The target is the RGS domain of regulator of G-protein signaling rgs-11 from Caenorhabditis elegans.

Target sequence: SPGLLAASKYGCALFIQFLKQQTSENEVDFWLDCQKFRSSTAKISWKNKEVHRILDQFLSSSAPRKIDMETSILARCMEYVEHIEGWKYTFDVAQAYVGLKFPKESHKKFLEDPLYLDLL

Starting antibody Fv, numbered sequentially along each chain: VH: EVQLVQSGAEVKKPGASVKVSCKASGYTFTDYAIHWVRQAPGQGLEWIGYIYPRSGRTTYARKFQGRVTMTADTSTSTVYMELSSLRSEDTAVYYCARYLSPYTLAFGYWGQGTLVTVSS VL: DVQVTQSPSSLSASVGDRVTITCRSSQSLTEEDGDNDLSWYLHKPGKAPQLLIYEGSKRASGVPDRFSGSGSGTDFTLTISSLQPEDFATYYCQQTSDLPFTFGQGTKVEIK

All structures and binding effects here are computed estimates, and none has been tested by experiment.

## Candidate 1: heavy Leu105

Swapping heavy leucine 105 to glutamine is predicted to weaken binding, so the starting sequence remains the working design. In CDR-H3, leucine rests against the target's Ile44, Ser45 and Asn48. Glutamine adds hydrogen bonds to Ser45 but leaves Ile44, while other binder residues lose hydrogen bonds to Ile44 and Asn48 and a salt bridge to target Lys49. The new bonds may not repay these combined losses and the cost of taking a flexible amide out of water.

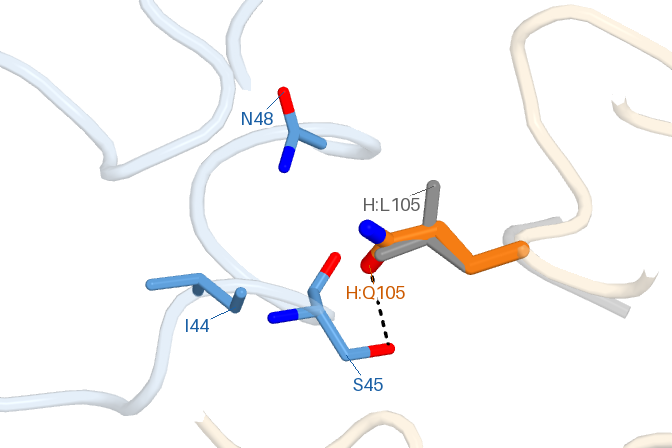
Heavy leucine 105 to glutamine, with the old side chain in gray, the new one in orange, and target Ile44, Ser45 and Asn48 in blue. In every panel, a dashed line is a polar contact in that particular model; the text counts only contacts that most of the models share.

## Candidate 2: heavy Tyr52

With heavy tyrosine 52 changed to phenylalanine, affinity is estimated to be close to that of the working design, and tyrosine stays. Either ring at this CDR-H2 position lies against target Glu82. A few contacts shift elsewhere, but the hydroxyl that distinguishes tyrosine appears dispensable in this setting.

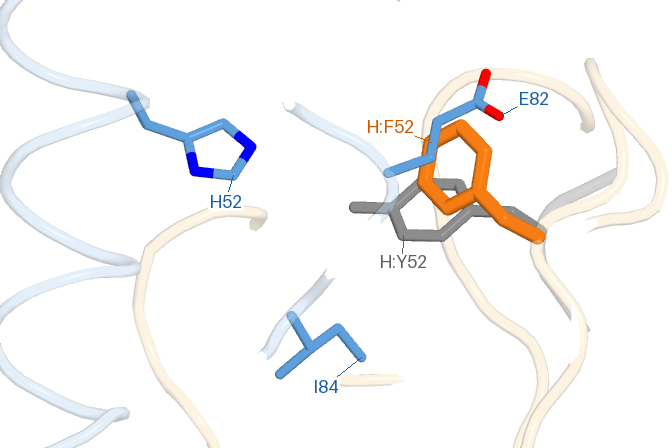
Heavy tyrosine 52 to phenylalanine, with target His52, Glu82 and Ile84.

## Candidate 3: light Asp37

Following the swap of light aspartate 37 to serine, the modeled complex shows unchanged binding. The smaller CDR-L1 side chain gives up packing against target Ser45 but still hydrogen-bonds to it. A neutral hydroxyl seems to serve this uncharged partner as well as a carboxylate does. The working design keeps aspartate.

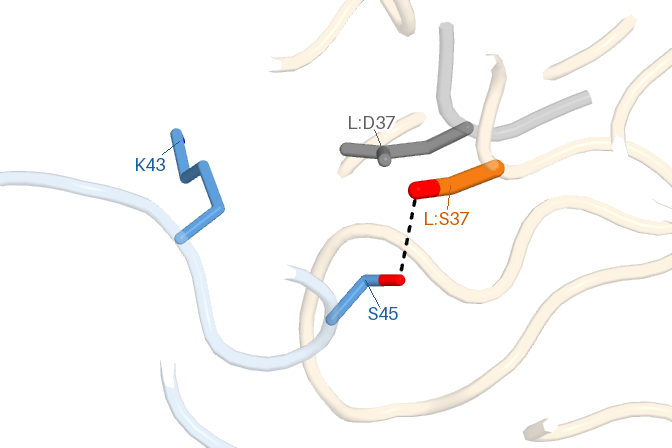
Light aspartate 37 to serine, with target Lys43 and Ser45.

## Candidate 4: light Leu29

Changing light leucine 29 to serine has no appreciable effect on predicted binding, and the swap is set aside. This CDR-L1 leucine only grazes target Lys43, and serine makes no lasting contact, so there is probably little direct interaction to lose.

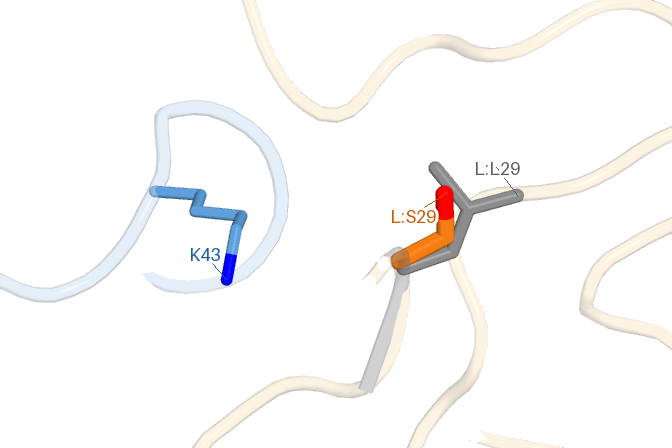
Light leucine 29 to serine, with target Lys43.

## Candidate 5: heavy Leu105

The heavy leucine 105 to histidine variant has an estimated affinity near that of the working design, which retains leucine. Histidine stays against target Ser45 and Asn48 and adds a hydrogen bond to Asn48. Like glutamine, it is polar and loses touch with target Ile44, so neither feature alone explains glutamine's result. Perhaps the flat ring fills this space more suitably than a flexible amide.

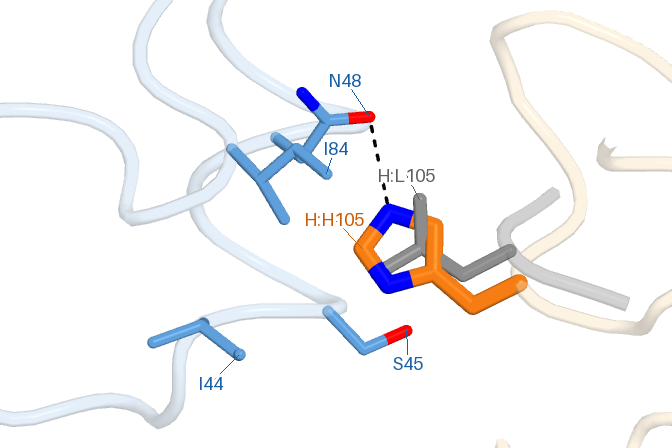
Heavy leucine 105 to histidine, with target Ile44, Ser45, Asn48 and Ile84.

## Candidate 6: light Thr96

After light threonine 96 is swapped to leucine, computed binding stays about level, and the change is not kept. Threonine in CDR-L3 brushes target Ile44 and Ser45, whereas leucine brushes only Ser45. A larger hydrophobic group generally helps when it has a surface to bury against, and this one appears to find none on the target.

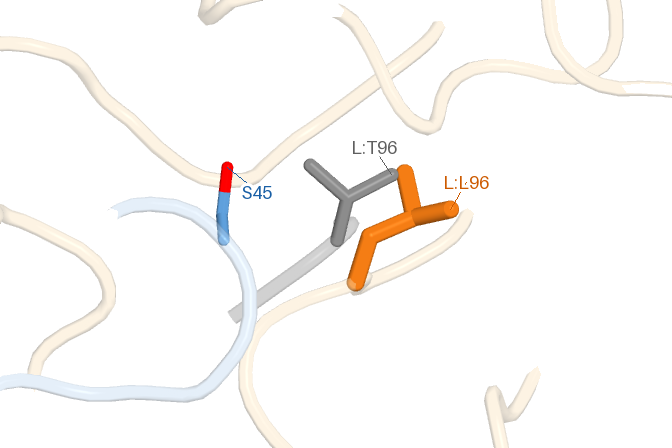
Light threonine 96 to leucine, with target Ser45.

## Candidate 7: light Leu99

Swapping light leucine 99 to phenylalanine leaves predicted binding much as it was, so leucine remains. At this CDR-L3 position, the ring preserves contact with target Ile44 and exchanges Glu85 for the more hydrophobic Ile84. However, heavy Tyr50 loses its own contact with Ile84, and heavy Tyr103 loses those with target His52 and Asp56. The gains and losses plausibly cancel.

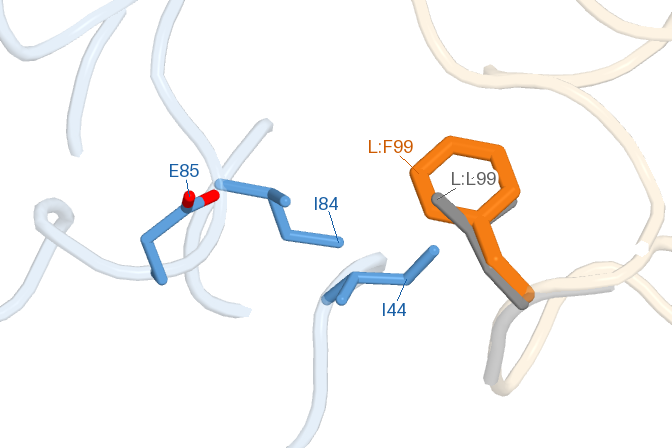
Light leucine 99 to phenylalanine, with target Ile44, Ile84 and Glu85.

## Candidate 8: heavy Arg54

For heavy arginine 54 to glycine, the affinity estimate is similar to that of the working design, and arginine is retained. Removing this CDR-H2 side chain removes a salt bridge to target Glu82. Meanwhile, heavy Tyr50 gains hydrogen bonds to the target backbone at Glu82 and Ile84. These may compensate, or the bridge may be worth little, as is common when water competes for the charges.

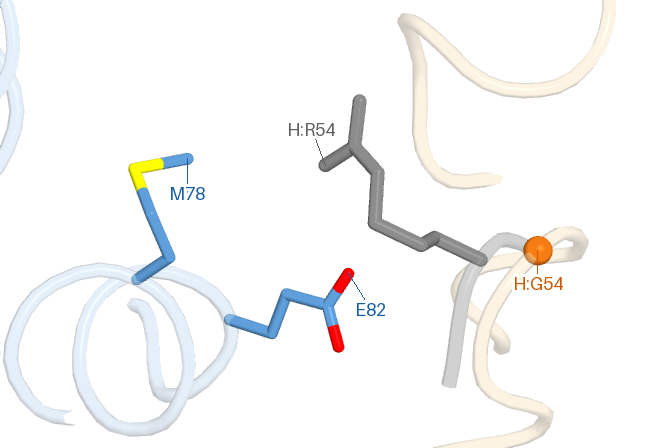
Heavy arginine 54 to glycine, with target Met78 and Glu82.

## Candidate 9: heavy Leu105

Following the change of heavy leucine 105 to isoleucine, the complex is expected to bind about as well as before. Isoleucine branches closer to the backbone, and it meets target Ser45 and Asn48 without reaching Ile44. As with histidine, contact with Ile44 from this position seems optional. Leucine stays in the working design.

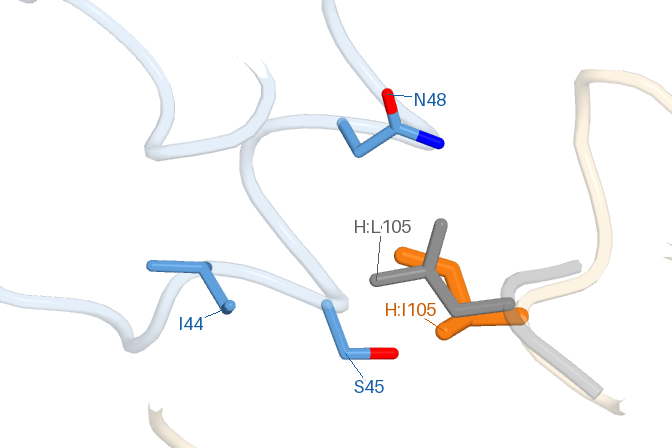
Heavy leucine 105 to isoleucine, with target Ile44, Ser45 and Asn48.

## Candidate 10: heavy Pro102

Swapping heavy proline 102 to aspartate improves predicted binding, and this candidate becomes the working design. The CDR-H3 proline lies against target His52 and hydrogen-bonds through its backbone to target Asn48. Aspartate keeps both contacts and adds a bond from its backbone to His52, while light Thr96 gains hydrogen bonds to target Ser45.

Proline restricts the backbone and has no amide hydrogen to donate. The benefit may therefore come from lifting those limits more than from adding a negative charge.

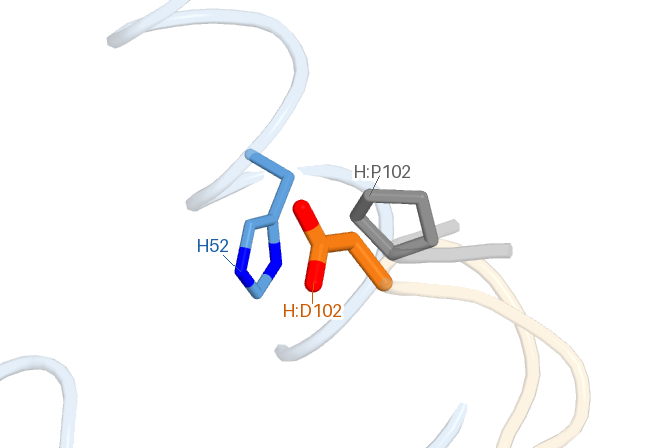
Heavy proline 102 to aspartate, with target His52.

## Candidate 11: heavy Asp102

The heavy aspartate 102 to arginine variant's affinity is estimated to be slightly higher than that of the working design, so arginine is carried forward. The backbone bonds to target Asn48 and His52 persist, as does packing against His52, although heavy Tyr103 loses contact with target Lys49. The contacts do not explain the small gain. Still, tolerance of a charge reversal supports the idea that the backbone matters most here.

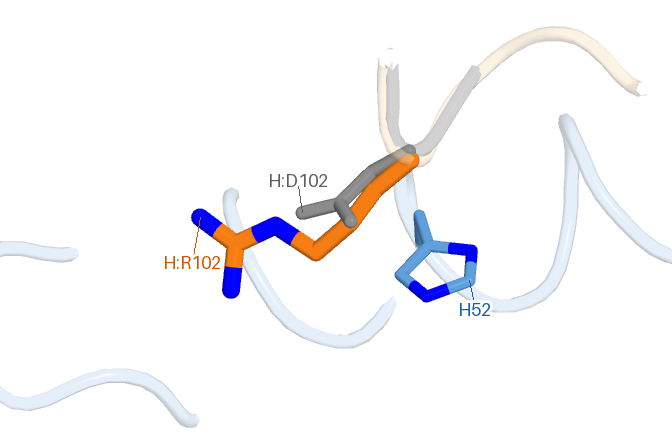
Heavy aspartate 102 to arginine, with target His52.

## Candidate 12: light Thr30

With light threonine 30 swapped to tyrosine, the modeled complex shows essentially unchanged binding, and threonine is kept. Neither residue holds a stable contact with the target from this CDR-L1 position, which suggests that the added ring has no partner to engage.

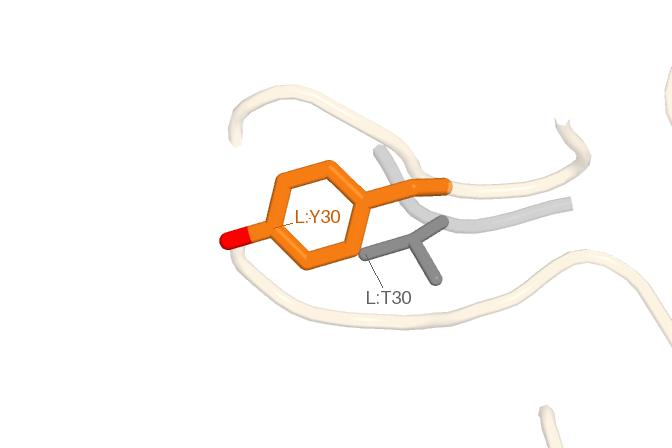
Light threonine 30 to tyrosine, with no target residue near enough to be drawn.

## Candidate 13: heavy Arg102

Changing heavy arginine 102 to leucine makes no clear difference to computed binding, so arginine stays. Leucine reproduces the backbone bonds to target Asn48 and His52 and also sits against His52. Acidic, basic and hydrophobic residues all make the bond that proline lacks, again pointing to the backbone as the likely source of the benefit.

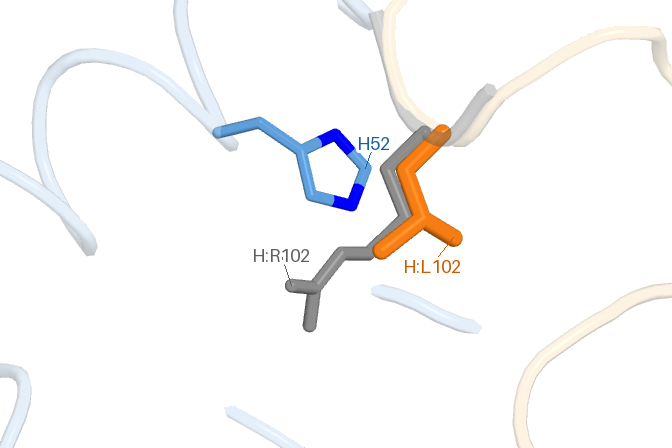
Heavy arginine 102 to leucine, with target His52.

## Candidate 14: heavy Ala33

The swap of heavy alanine 33 to asparagine gives a higher estimated affinity than the working design has, and it is adopted. Alanine in CDR-H1 has no consistent contact with the target. The longer, polar asparagine reaches target Glu82, packing against it and hydrogen-bonding to its backbone.

Nearby, heavy Tyr50 and Tyr52 gain hydrogen bonds to the target backbone at Ile84 and Met78, respectively, and Tyr52 settles against target Glu79. Some contacts disappear, including the salt bridge from heavy Arg54 to Glu82. A reasonable inference is that asparagine both supplies a new anchor and helps seat the neighboring rings.

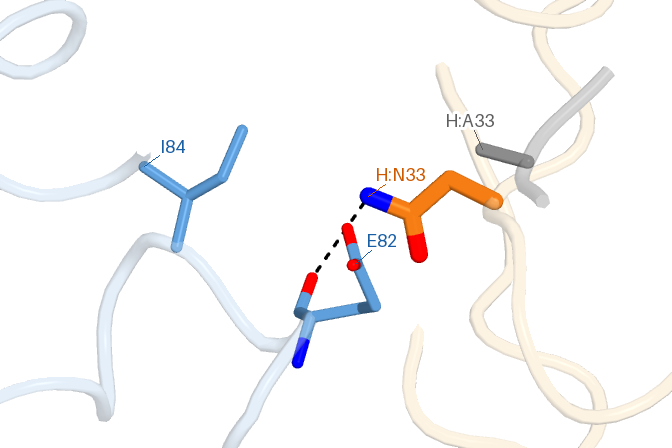
Heavy alanine 33 to asparagine, with target Glu82 and Ile84.

## Candidate 15: heavy Arg57

After heavy arginine 57 is changed to asparagine, the complex shows about the same predicted binding, and the swap is left out. Both CDR-H2 side chains lean on target His83, and asparagine adds a hydrogen bond to it. Elsewhere, contacts form around light Glu31 and Asp33, while packing against target Tyr80 and Glu85 is lost. The exchange appears to be roughly even.

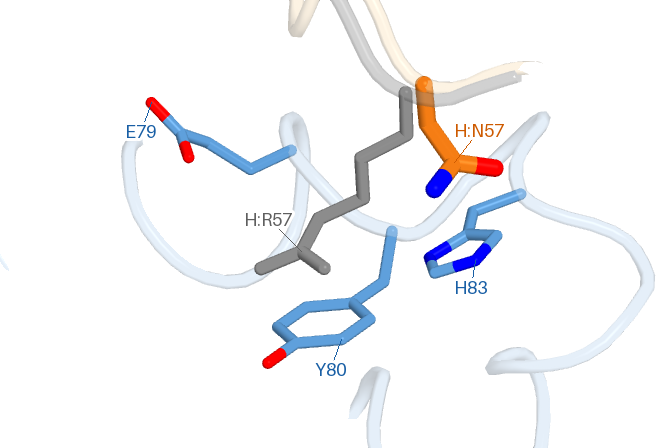
Heavy arginine 57 to asparagine, with target Glu79, Tyr80 and His83.

## The design and its interface

The best design overall is candidate 14, which combines heavy alanine 33 to asparagine with heavy proline 102 to arginine. It is predicted to bind far better than the starting antibody, and its interface is modeled with confidence.

Final sequence: VH: EVQLVQSGAEVKKPGASVKVSCKASGYTFTDYNIHWVRQAPGQGLEWIGYIYPRSGRTTYARKFQGRVTMTADTSTSTVYMELSSLRSEDTAVYYCARYLSRYTLAFGYWGQGTLVTVSS VL: DVQVTQSPSSLSASVGDRVTITCRSSQSLTEEDGDNDLSWYLHKPGKAPQLLIYEGSKRASGVPDRFSGSGSGTDFTLTISSLQPEDFATYYCQQTSDLPFTFGQGTKVEIK

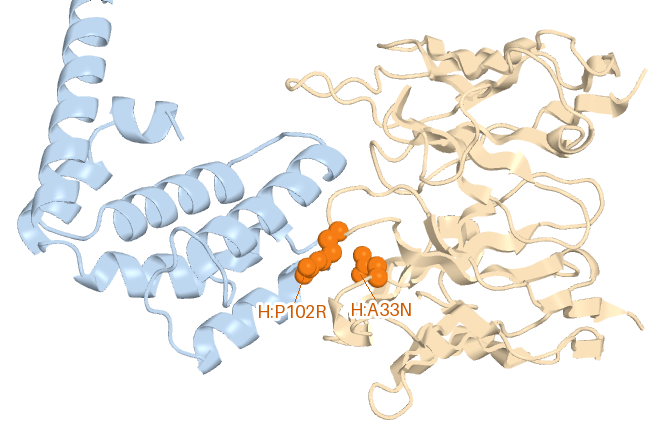
The whole final complex, with the target in pale blue, the binder in pale orange, and the changed side chains, heavy Asn33 and Arg102, as orange spheres.

The predictions favor a binder that holds two patches of this target. On the helix from Ile44 to Asp56, heavy position 102 does best with a backbone able to bond to both Asn48 and His52. Aspartate, arginine and leucine all provide this, with arginine slightly ahead of aspartate. Heavy Tyr103 adds a ring against target His52 and a hydrogen bond to Asp56, while hydrophobic heavy Leu105, light Leu99 and light Phe101 surround target Ile44. A small polar residue at light 37 suits target Ser45. Acidic light Asp35 and Glu55 pair with target Lys49, though no swap tests them directly.

On the second patch, from target Met78 to Glu85, the models favor asparagine at heavy 33, flanked by tyrosines at heavy 50 and 52. Each combines packing with a hydrogen bond to the target backbone. The arginines at heavy 54 and 57 each appear replaceable in the setting where they are tested.

The predictions argue against proline at heavy 102 and glutamine at heavy 105, and they offer no reward for extra bulk at light 30, 96 or 99. They most favor added hydrogen bonds that involve the backbone of either partner and leave the surrounding packing largely intact.